Designing a minibinder against a bacterial PAC domain-containing protein

The target was a PAC domain-containing protein from Bacteria, or possibly one domain of it.

Target sequence: MDILSSVMSMKLDLYGQMDTQDPDTGAIKKEWNYIDTIYCSAKGLISNTISARSSDRQLLDNRYKNEQFIQIRTIEKLNMRHKIKNLRNKENKYIWTELDYPTETPTVFEIVGVTPITDPFGTIIGYNSTAKRSENQEIGI

Starting binder: SDERQLRLLTEPFRPFARGARTPEAQRRAGREFLQLMASLYQPPPPEYTDADADALLEAARRLQ

Folding the sequences together gives this model.
Amino acid sequence: MDILSSVMSMKLDLYGQMDTQDPDTGAIKKEWNYIDTIYCSAKGLISNTISARSSDRQLLDNRYKNEQFIQIRTIEKLNMRHKIKNLRNKENKYIWTELDYPTETPTVFEIVGVTPITDPFGTIIGYNSTAKRSENQEIGI
Amino acid sequence: SDERQLRLLTEPFRPFARGARTPEAQRRAGREFLQLMASLYQPPPPEYTDADADALLEAARRLQ
């Protein structure tokens, strides 16, 4: 058994923001470039964990569809200049998707917080990241 | 890449296995470490074997 895949049950594609200059015009533009595919685990966060204020589930459900949050655990440290796409399980099934009938595409998330995980002796053994659904679902332009 | 993530996995393993001086102790540390790490990502973690520990030990030696 591959020890890396045996430890972590999911994968994601990591994208980073890069400022590039158009060689013809000199204009600076933000581009999102693929960095790596990394192993992880991820789970959805319930609304009252994120909100802490309101429990009107009907209104919160509509609002949270546009502010969906997940928790991601990785060995590699992420940062708030990262976006994540193609979160998938061991069977390569995408877990979070956007339906624009008839097309279904994997949801893009952006990192909003990162906390290290330590063992009892203070050794860093991984990272917890909070990610939210990105307002811009396009990557790689 | 897998290589970089494997390197990141082995880094905390080395201090975890400090003091394991026999092959048997090293294998036990390997299984225990993999169990610890997997418990962070997938409860319940899988049961790890001596072959799994040997792979971790070889990766730790190769990637230092």

Every structure and every effect on binding described here came from computation, not from experiment.

Step 1. We begin in the loop after the binder's second helix, with Gln42Asn. The variant's predicted grip on the target neither tightened nor loosened appreciably. Glutamine had hydrogen-bonded to the backbone of target Ser6 and Val7, and the shorter asparagine bonded to target Ser9 instead. One polar contact apparently stood in for another, and the starting design stayed.

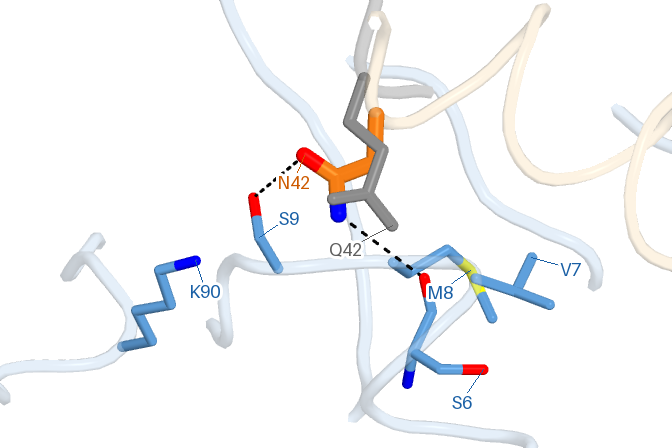
Gln42Asn near target Ser6, Val7 and Ser9, with the old side chain gray, the new one orange and target residues blue. Throughout, dashed lines are the polar contacts of just the one model drawn; only those that persist from model to model count as bonds in the text.

Step 2. At the same position came Gln42Leu, whose predicted annotation was strongly affinity-reducing. Leucine rested against target Ser9, but its side chain cannot form hydrogen bonds, and those to the target backbone disappeared. Binder Tyr48 also lost a bond to target Ser6. Taken with asparagine, this suggested that the position needed a polar group. Gln42 stayed.

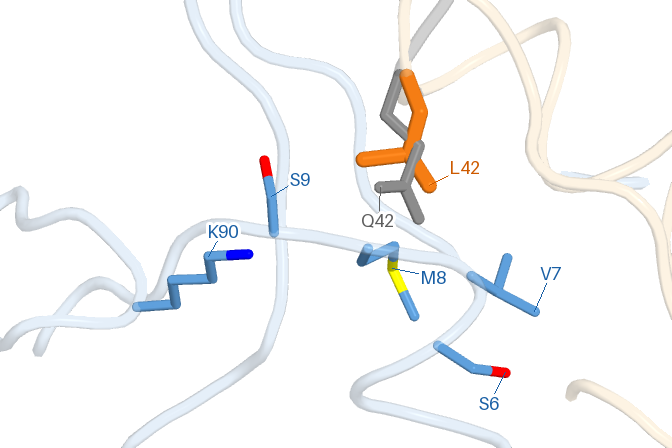
Gln42Leu near target Ser6, Val7 and Ser9.

Step 3. Within the binder, Leu8Asp in the first helix and Met37Leu in the second together greatly decreased predicted affinity. Leu8 had lain against target Ile75 and Glu76. Aspartate still reached Ile75, but brought a negative charge close to Glu76. Leu37 kept methionine's contact with target Ile125 and added Val7. Charge repulsion was a plausible cause, though neither substitution was tested alone. Both were dropped.

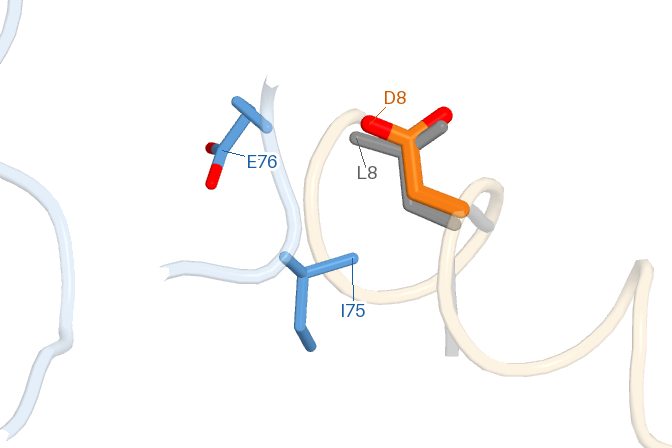
Leu8Asp beside target Ile75 and Glu76.

Step 4. Next, Leu9Met in the first helix was paired with Tyr41Gln in the second. This variant seemed, by prediction, to bind far less strongly than the best design so far, and it could not be placed reliably on the target. Leu9 had touched target Ile3 and Ile75. Tyr41 had nestled among target Val7, Met8, Ser41, Arg73 and Thr74, hydrogen-bonding to the Thr74 backbone. Losing that broad ring may have been costly, but methionine could have contributed too. Neither was kept.

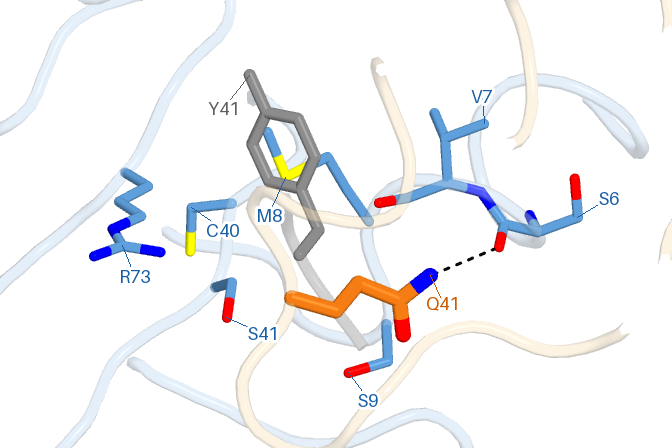
Tyr41Gln among target Val7, Met8, Ser41 and Arg73.

Step 5. With Leu8Lys, in the first helix, the modelled grip stayed about the same. Lysine lay against target Ile75 and Glu76, just as leucine had. Its long carbon stem could probably replace leucine's surface, and its positive charge would not repel Glu76, although no salt bridge appeared. Leu8 was retained.

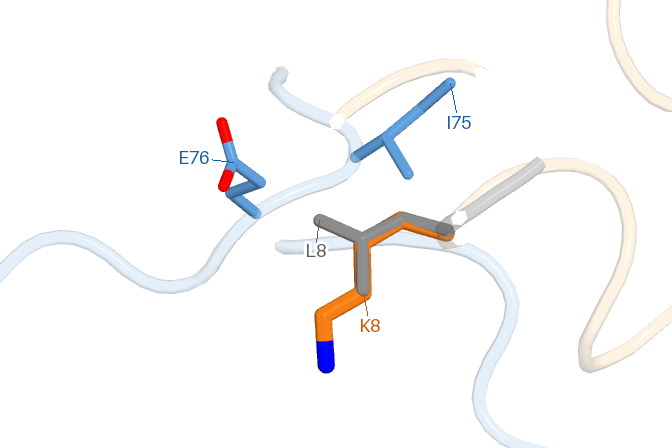
Leu8Lys beside target Ile75 and Glu76.

Step 6. For Gln5Ala, also in the first helix, the computed annotation was affinity-reducing. Glutamine had touched target Leu4 and Ile38 and hydrogen-bonded to the backbone of Thr37 and Tyr39. Alanine kept only the Leu4 contact, and binder Arg4 lost its salt bridge to target Glu76. A methyl group presumably could not replace an amide reaching to the target's strand, so Gln5 stayed.

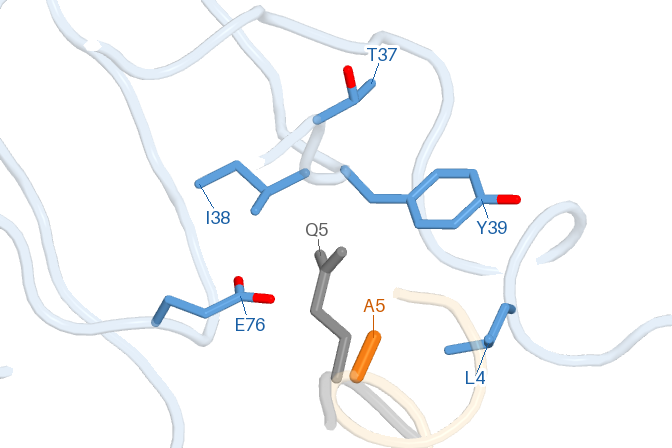
Gln5Ala near target Leu4, Thr37, Ile38 and Tyr39.

Step 7. Further along that helix, Pro12Arg decreased the binder's predicted affinity. Proline had sat against target Ile125. Arginine kept that contact and added hydrogen bonds to the backbone of target Ile75 and Ile125, so the contacts did not explain the loss. Perhaps proline's rigidity mattered, or a charge was costly among these nonpolar side chains. Pro12 remained.

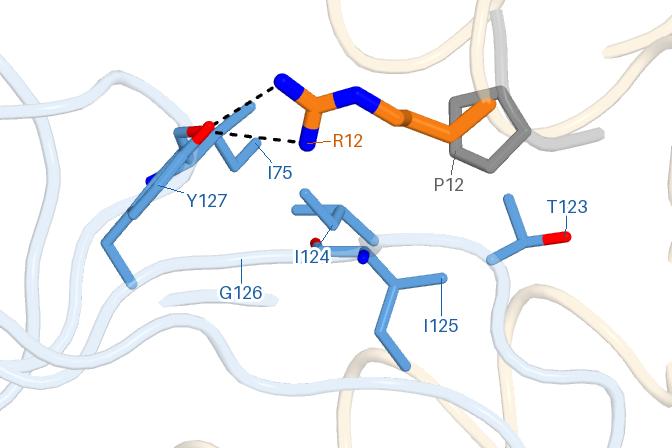
Pro12Arg near target Ile75 and Ile125.

Step 8. Turning to the third helix, the Ala55Asn variant was expected to bind about as strongly as the best design so far. Alanine had only grazed target Ile3, and asparagine made fuller contact. But binder Leu6 and Leu56 lost touch with Ile3, and binder Arg4 lost its salt bridge to target Asp36. Gains and losses may have cancelled, and the substitution was not adopted.

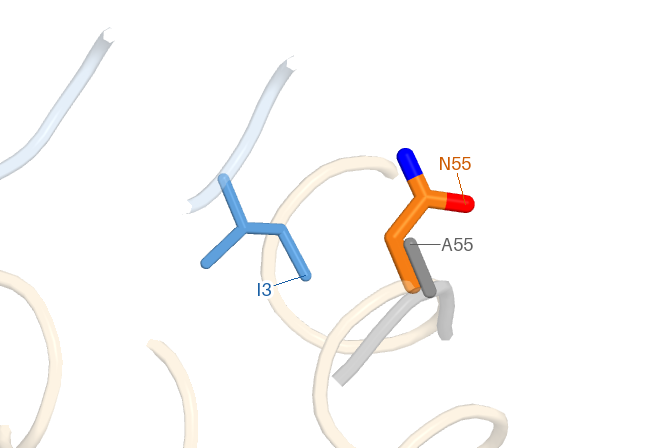
Ala55Asn beside target Ile3.

Step 9. Arg4Leu in the first helix came with Leu40Val in the second, and the predicted grip loosened. Arginine had formed salt bridges with target Asp36 and Glu76, whereas leucine found no lasting partner. Val40 kept the backbone hydrogen bond to target Arg73 and the contact with Ile117, but no longer reached Ile125. Either the missing charge or the shorter side chain could have been responsible. Both were set aside.

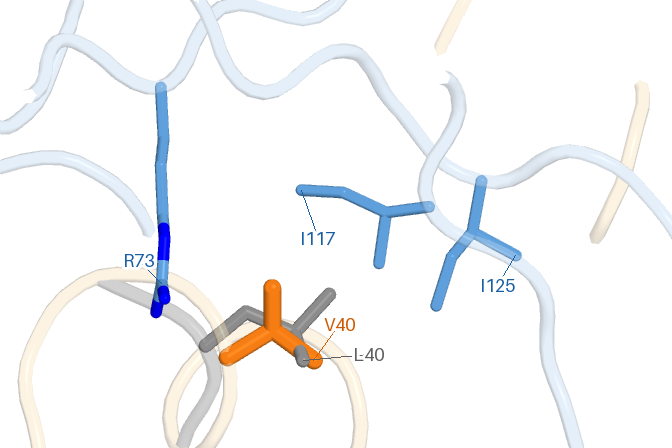
Leu40Val near target Arg73, Ile117 and Ile125.

Step 10. Leu9Val in the first helix and Pro23Gly in the second were jointly annotated as affinity-enhancing in the prediction. Leu9 had rested on target Ile3 and Ile75, while the smaller valine merely brushed them and target Leu4. Position 23 had no stable target contact before or after. Elsewhere, binder Leu36 gained contact with target Ile125 and binder Met37 with target Ile75, although binder Gln5 and Tyr41 lost hydrogen bonds to the backbone of target Thr37 and Thr74, respectively. The helices may have settled differently, but neither substitution could be credited alone. The pair was carried forward in the new best design so far.

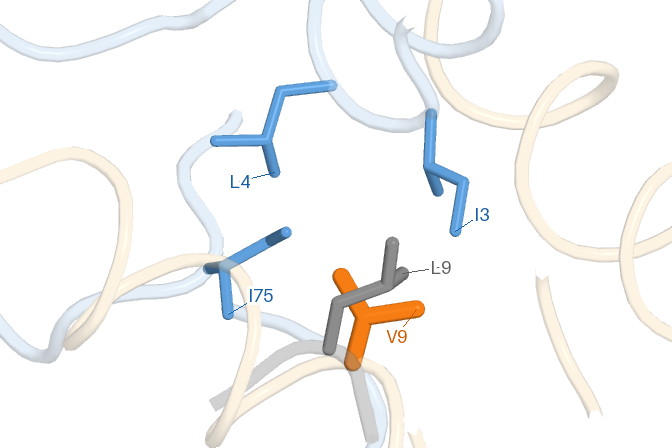
Leu9Val near target Ile3, Leu4 and Ile75.

Step 11. On that background, Pro43Asp, in the loop after the second helix, increased the binder's computed affinity. Neither proline nor aspartate held a steady contact with the target. Binder Val9 now sat against target Ile75, and binder Gln5 gave up a contact with target Glu76. These shifts offered no clear explanation, and the effect may have come through the loop's shape or flexibility. Asp43 joined the best design so far.

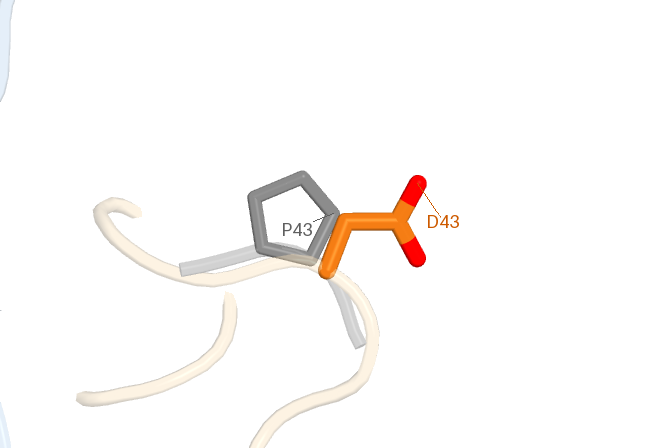
Pro43Asp, with no target residue close enough to be drawn.

Step 12. Back in the first helix, the variant carrying Gln5His and Leu8Gln was predicted to bind far less strongly than the best design so far. Histidine hydrogen-bonded to target Glu76 and still touched target Leu4, but lost Ile38 and the bonding to the strand's backbone. Gln8 kept leucine's contacts with target Ile75 and Glu76. Binder Ser1 lost its backbone bond to target Asp36, and binder Arg4 switched its salt bridge from Glu76 to Asp36. The lost strand contacts echoed Gln5Ala, though Gln8 may have shared the blame. Neither was kept.

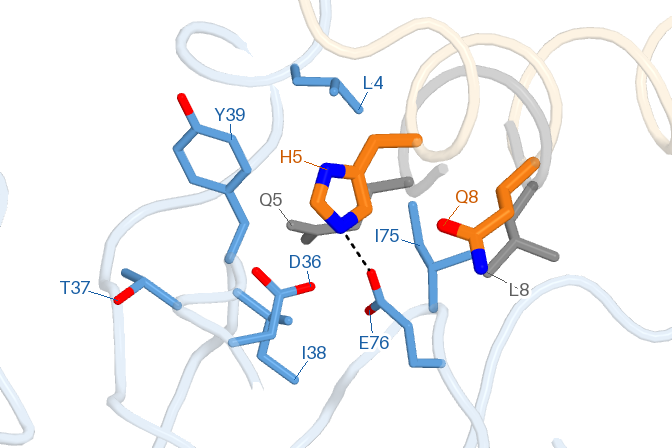
Gln5His and Leu8Gln near target Leu4, Ile38, Tyr39, Ile75 and Glu76.

Step 13. With Tyr48Leu, in the loop before the third helix, the modelled grip loosened. Tyrosine had hydrogen-bonded to both the backbone and the side chain of target Ser6. Leucine, shorter and without a hydroxyl, hardly reached that serine. Binder Tyr41 also traded a bond to target Ser9 for one to Thr74. Losing the Ser6 bonds was the likely cost, and Tyr48 stayed.

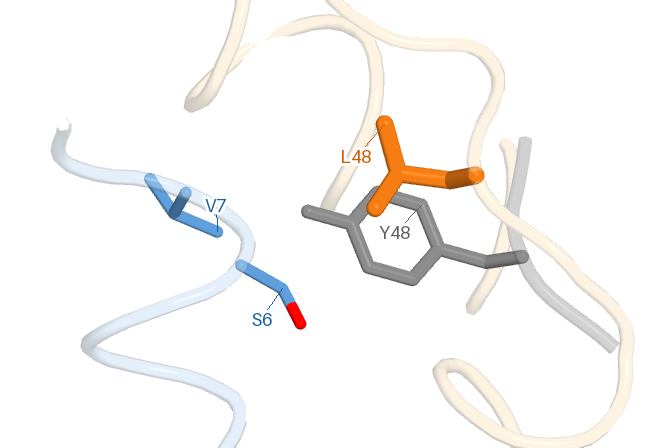
Tyr48Leu near target Ser6 and Val7.

Step 14. For Leu40Arg, in the second helix, the predicted annotation was strongly affinity-reducing. Arginine preserved the backbone bond to target Arg73 and the Ile117 contact but, like valine earlier, lost Ile125. Binder Leu36 also came away from target Ile125, and binder Val9 from target Ile75. Leucine's shape probably suited this nonpolar patch, and a positive charge near Arg73 may have added to the penalty. Leu40 was retained.

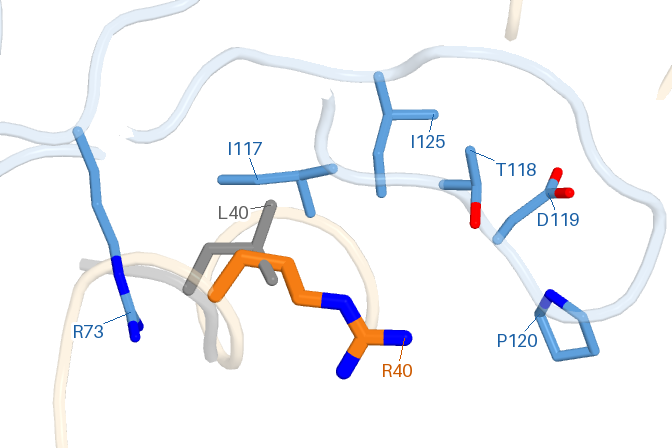
Leu40Arg near target Arg73, Ile117 and Ile125.

Step 15. In the same helix, Leu34Glu sharply decreased the binder's predicted affinity, leaving no trustworthy model of the complex. Leucine had only skimmed target Met1, Ile3 and Val7, so lost contacts explained little. A charge may have been unwelcome beside those nonpolar residues, or leucine may have supported the binder's own fold. Leu34 stayed.

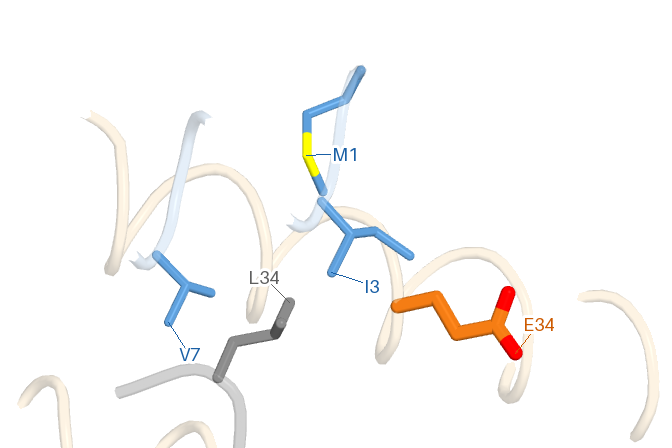
Leu34Glu, laid onto the earlier design's pose, near target Met1, Ile3 and Val7.

Step 16. Returning to the loop before the third helix, the Tyr48Ile variant seemed in the model to bind far less strongly than the best design so far. Isoleucine lost tyrosine's bonds to target Ser6 and made no lasting contact of its own. A new bond from binder Asp52 to Ser6 evidently did not compensate. As with leucine, tyrosine's reach and hydroxyl were probably missed, and it was kept.

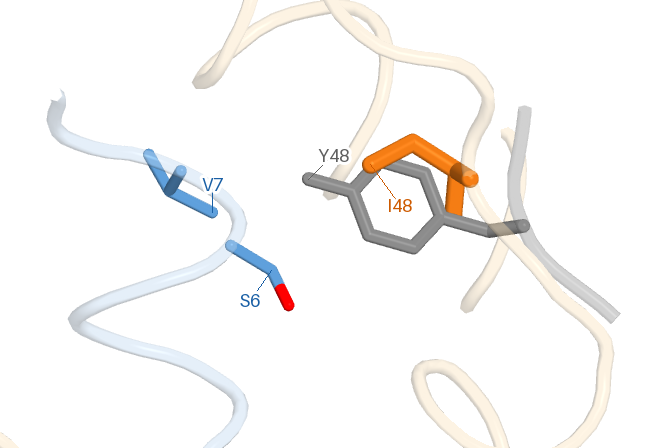
Tyr48Ile near target Ser6 and Val7.

Step 17. With Tyr41Arg, in the second helix, the predicted grip loosened greatly, and no dependable placement on the target emerged. Tyrosine had contacted target Val7, Met8, Ser41, Arg73 and Thr74, with its backbone bonded to Ser9. A flexible, positive side chain presumably suited this site beside Arg73 poorly. Tested alone, this substitution supported the suspicion from step 4 that the ring mattered. Tyr41 remained.

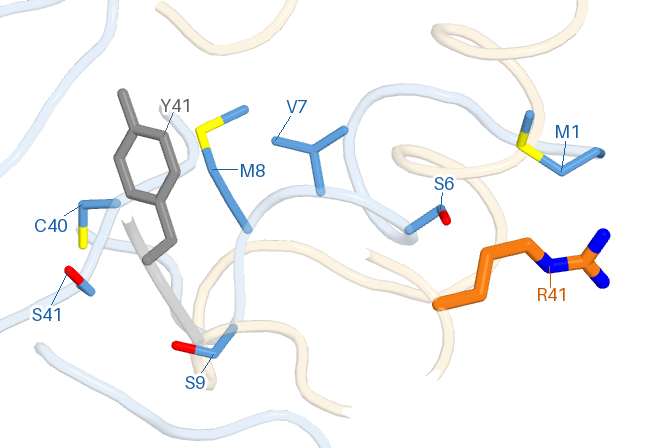
Tyr41Arg, laid onto the earlier design's pose, near target Val7, Met8, Ser9 and Ser41.

The best design overall carried Leu9Val, Pro23Gly and Pro43Asp. It was predicted to bind far better than the start, with a confidently modelled interface.

Final binder: SDERQLRLVTEPFRPFARGARTGEAQRRAGREFLQLMASLYQDPPPEYTDADADALLEAARRLQ

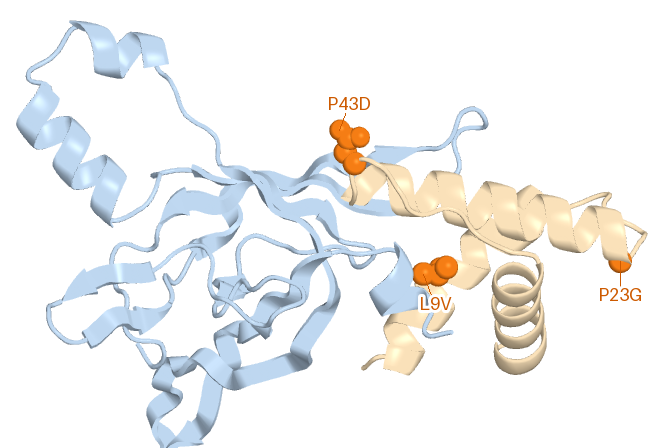
The final complex, with the target pale blue, the binder pale orange and the side chains that differ from the start as orange spheres.

So what did this target want? The predictions favored nonpolar cover for target Ile75, Ile117 and Ile125, supplied by binder Leu8, Val9, Pro12, Leu36, Met37 and Leu40, with binder Leu6 and Leu56 against target Ile3. They favored tyrosine at binder position 41, between the target's Val7 and Met8 and its Arg73 and Thr74. They also favored polar groups with the reach to make hydrogen bonds: binder Gln5 to the backbone of target Thr37 and Tyr39, binder Tyr48 to target Ser6, and glutamine or asparagine at binder position 42. Binder Arg4 complemented target Glu76, and position 8 tolerated lysine.

The predictions disfavored arginine at binder positions 12, 40 and 41, glutamate at 34, and aliphatic replacements for the polar residues at 5, 42 and 48. Aspartate at position 8, beside target Glu76, was suspect, though tested only in a pair. Both predicted gains included replacing a proline that had no steady target contact, so positions outside the interface also deserved attention.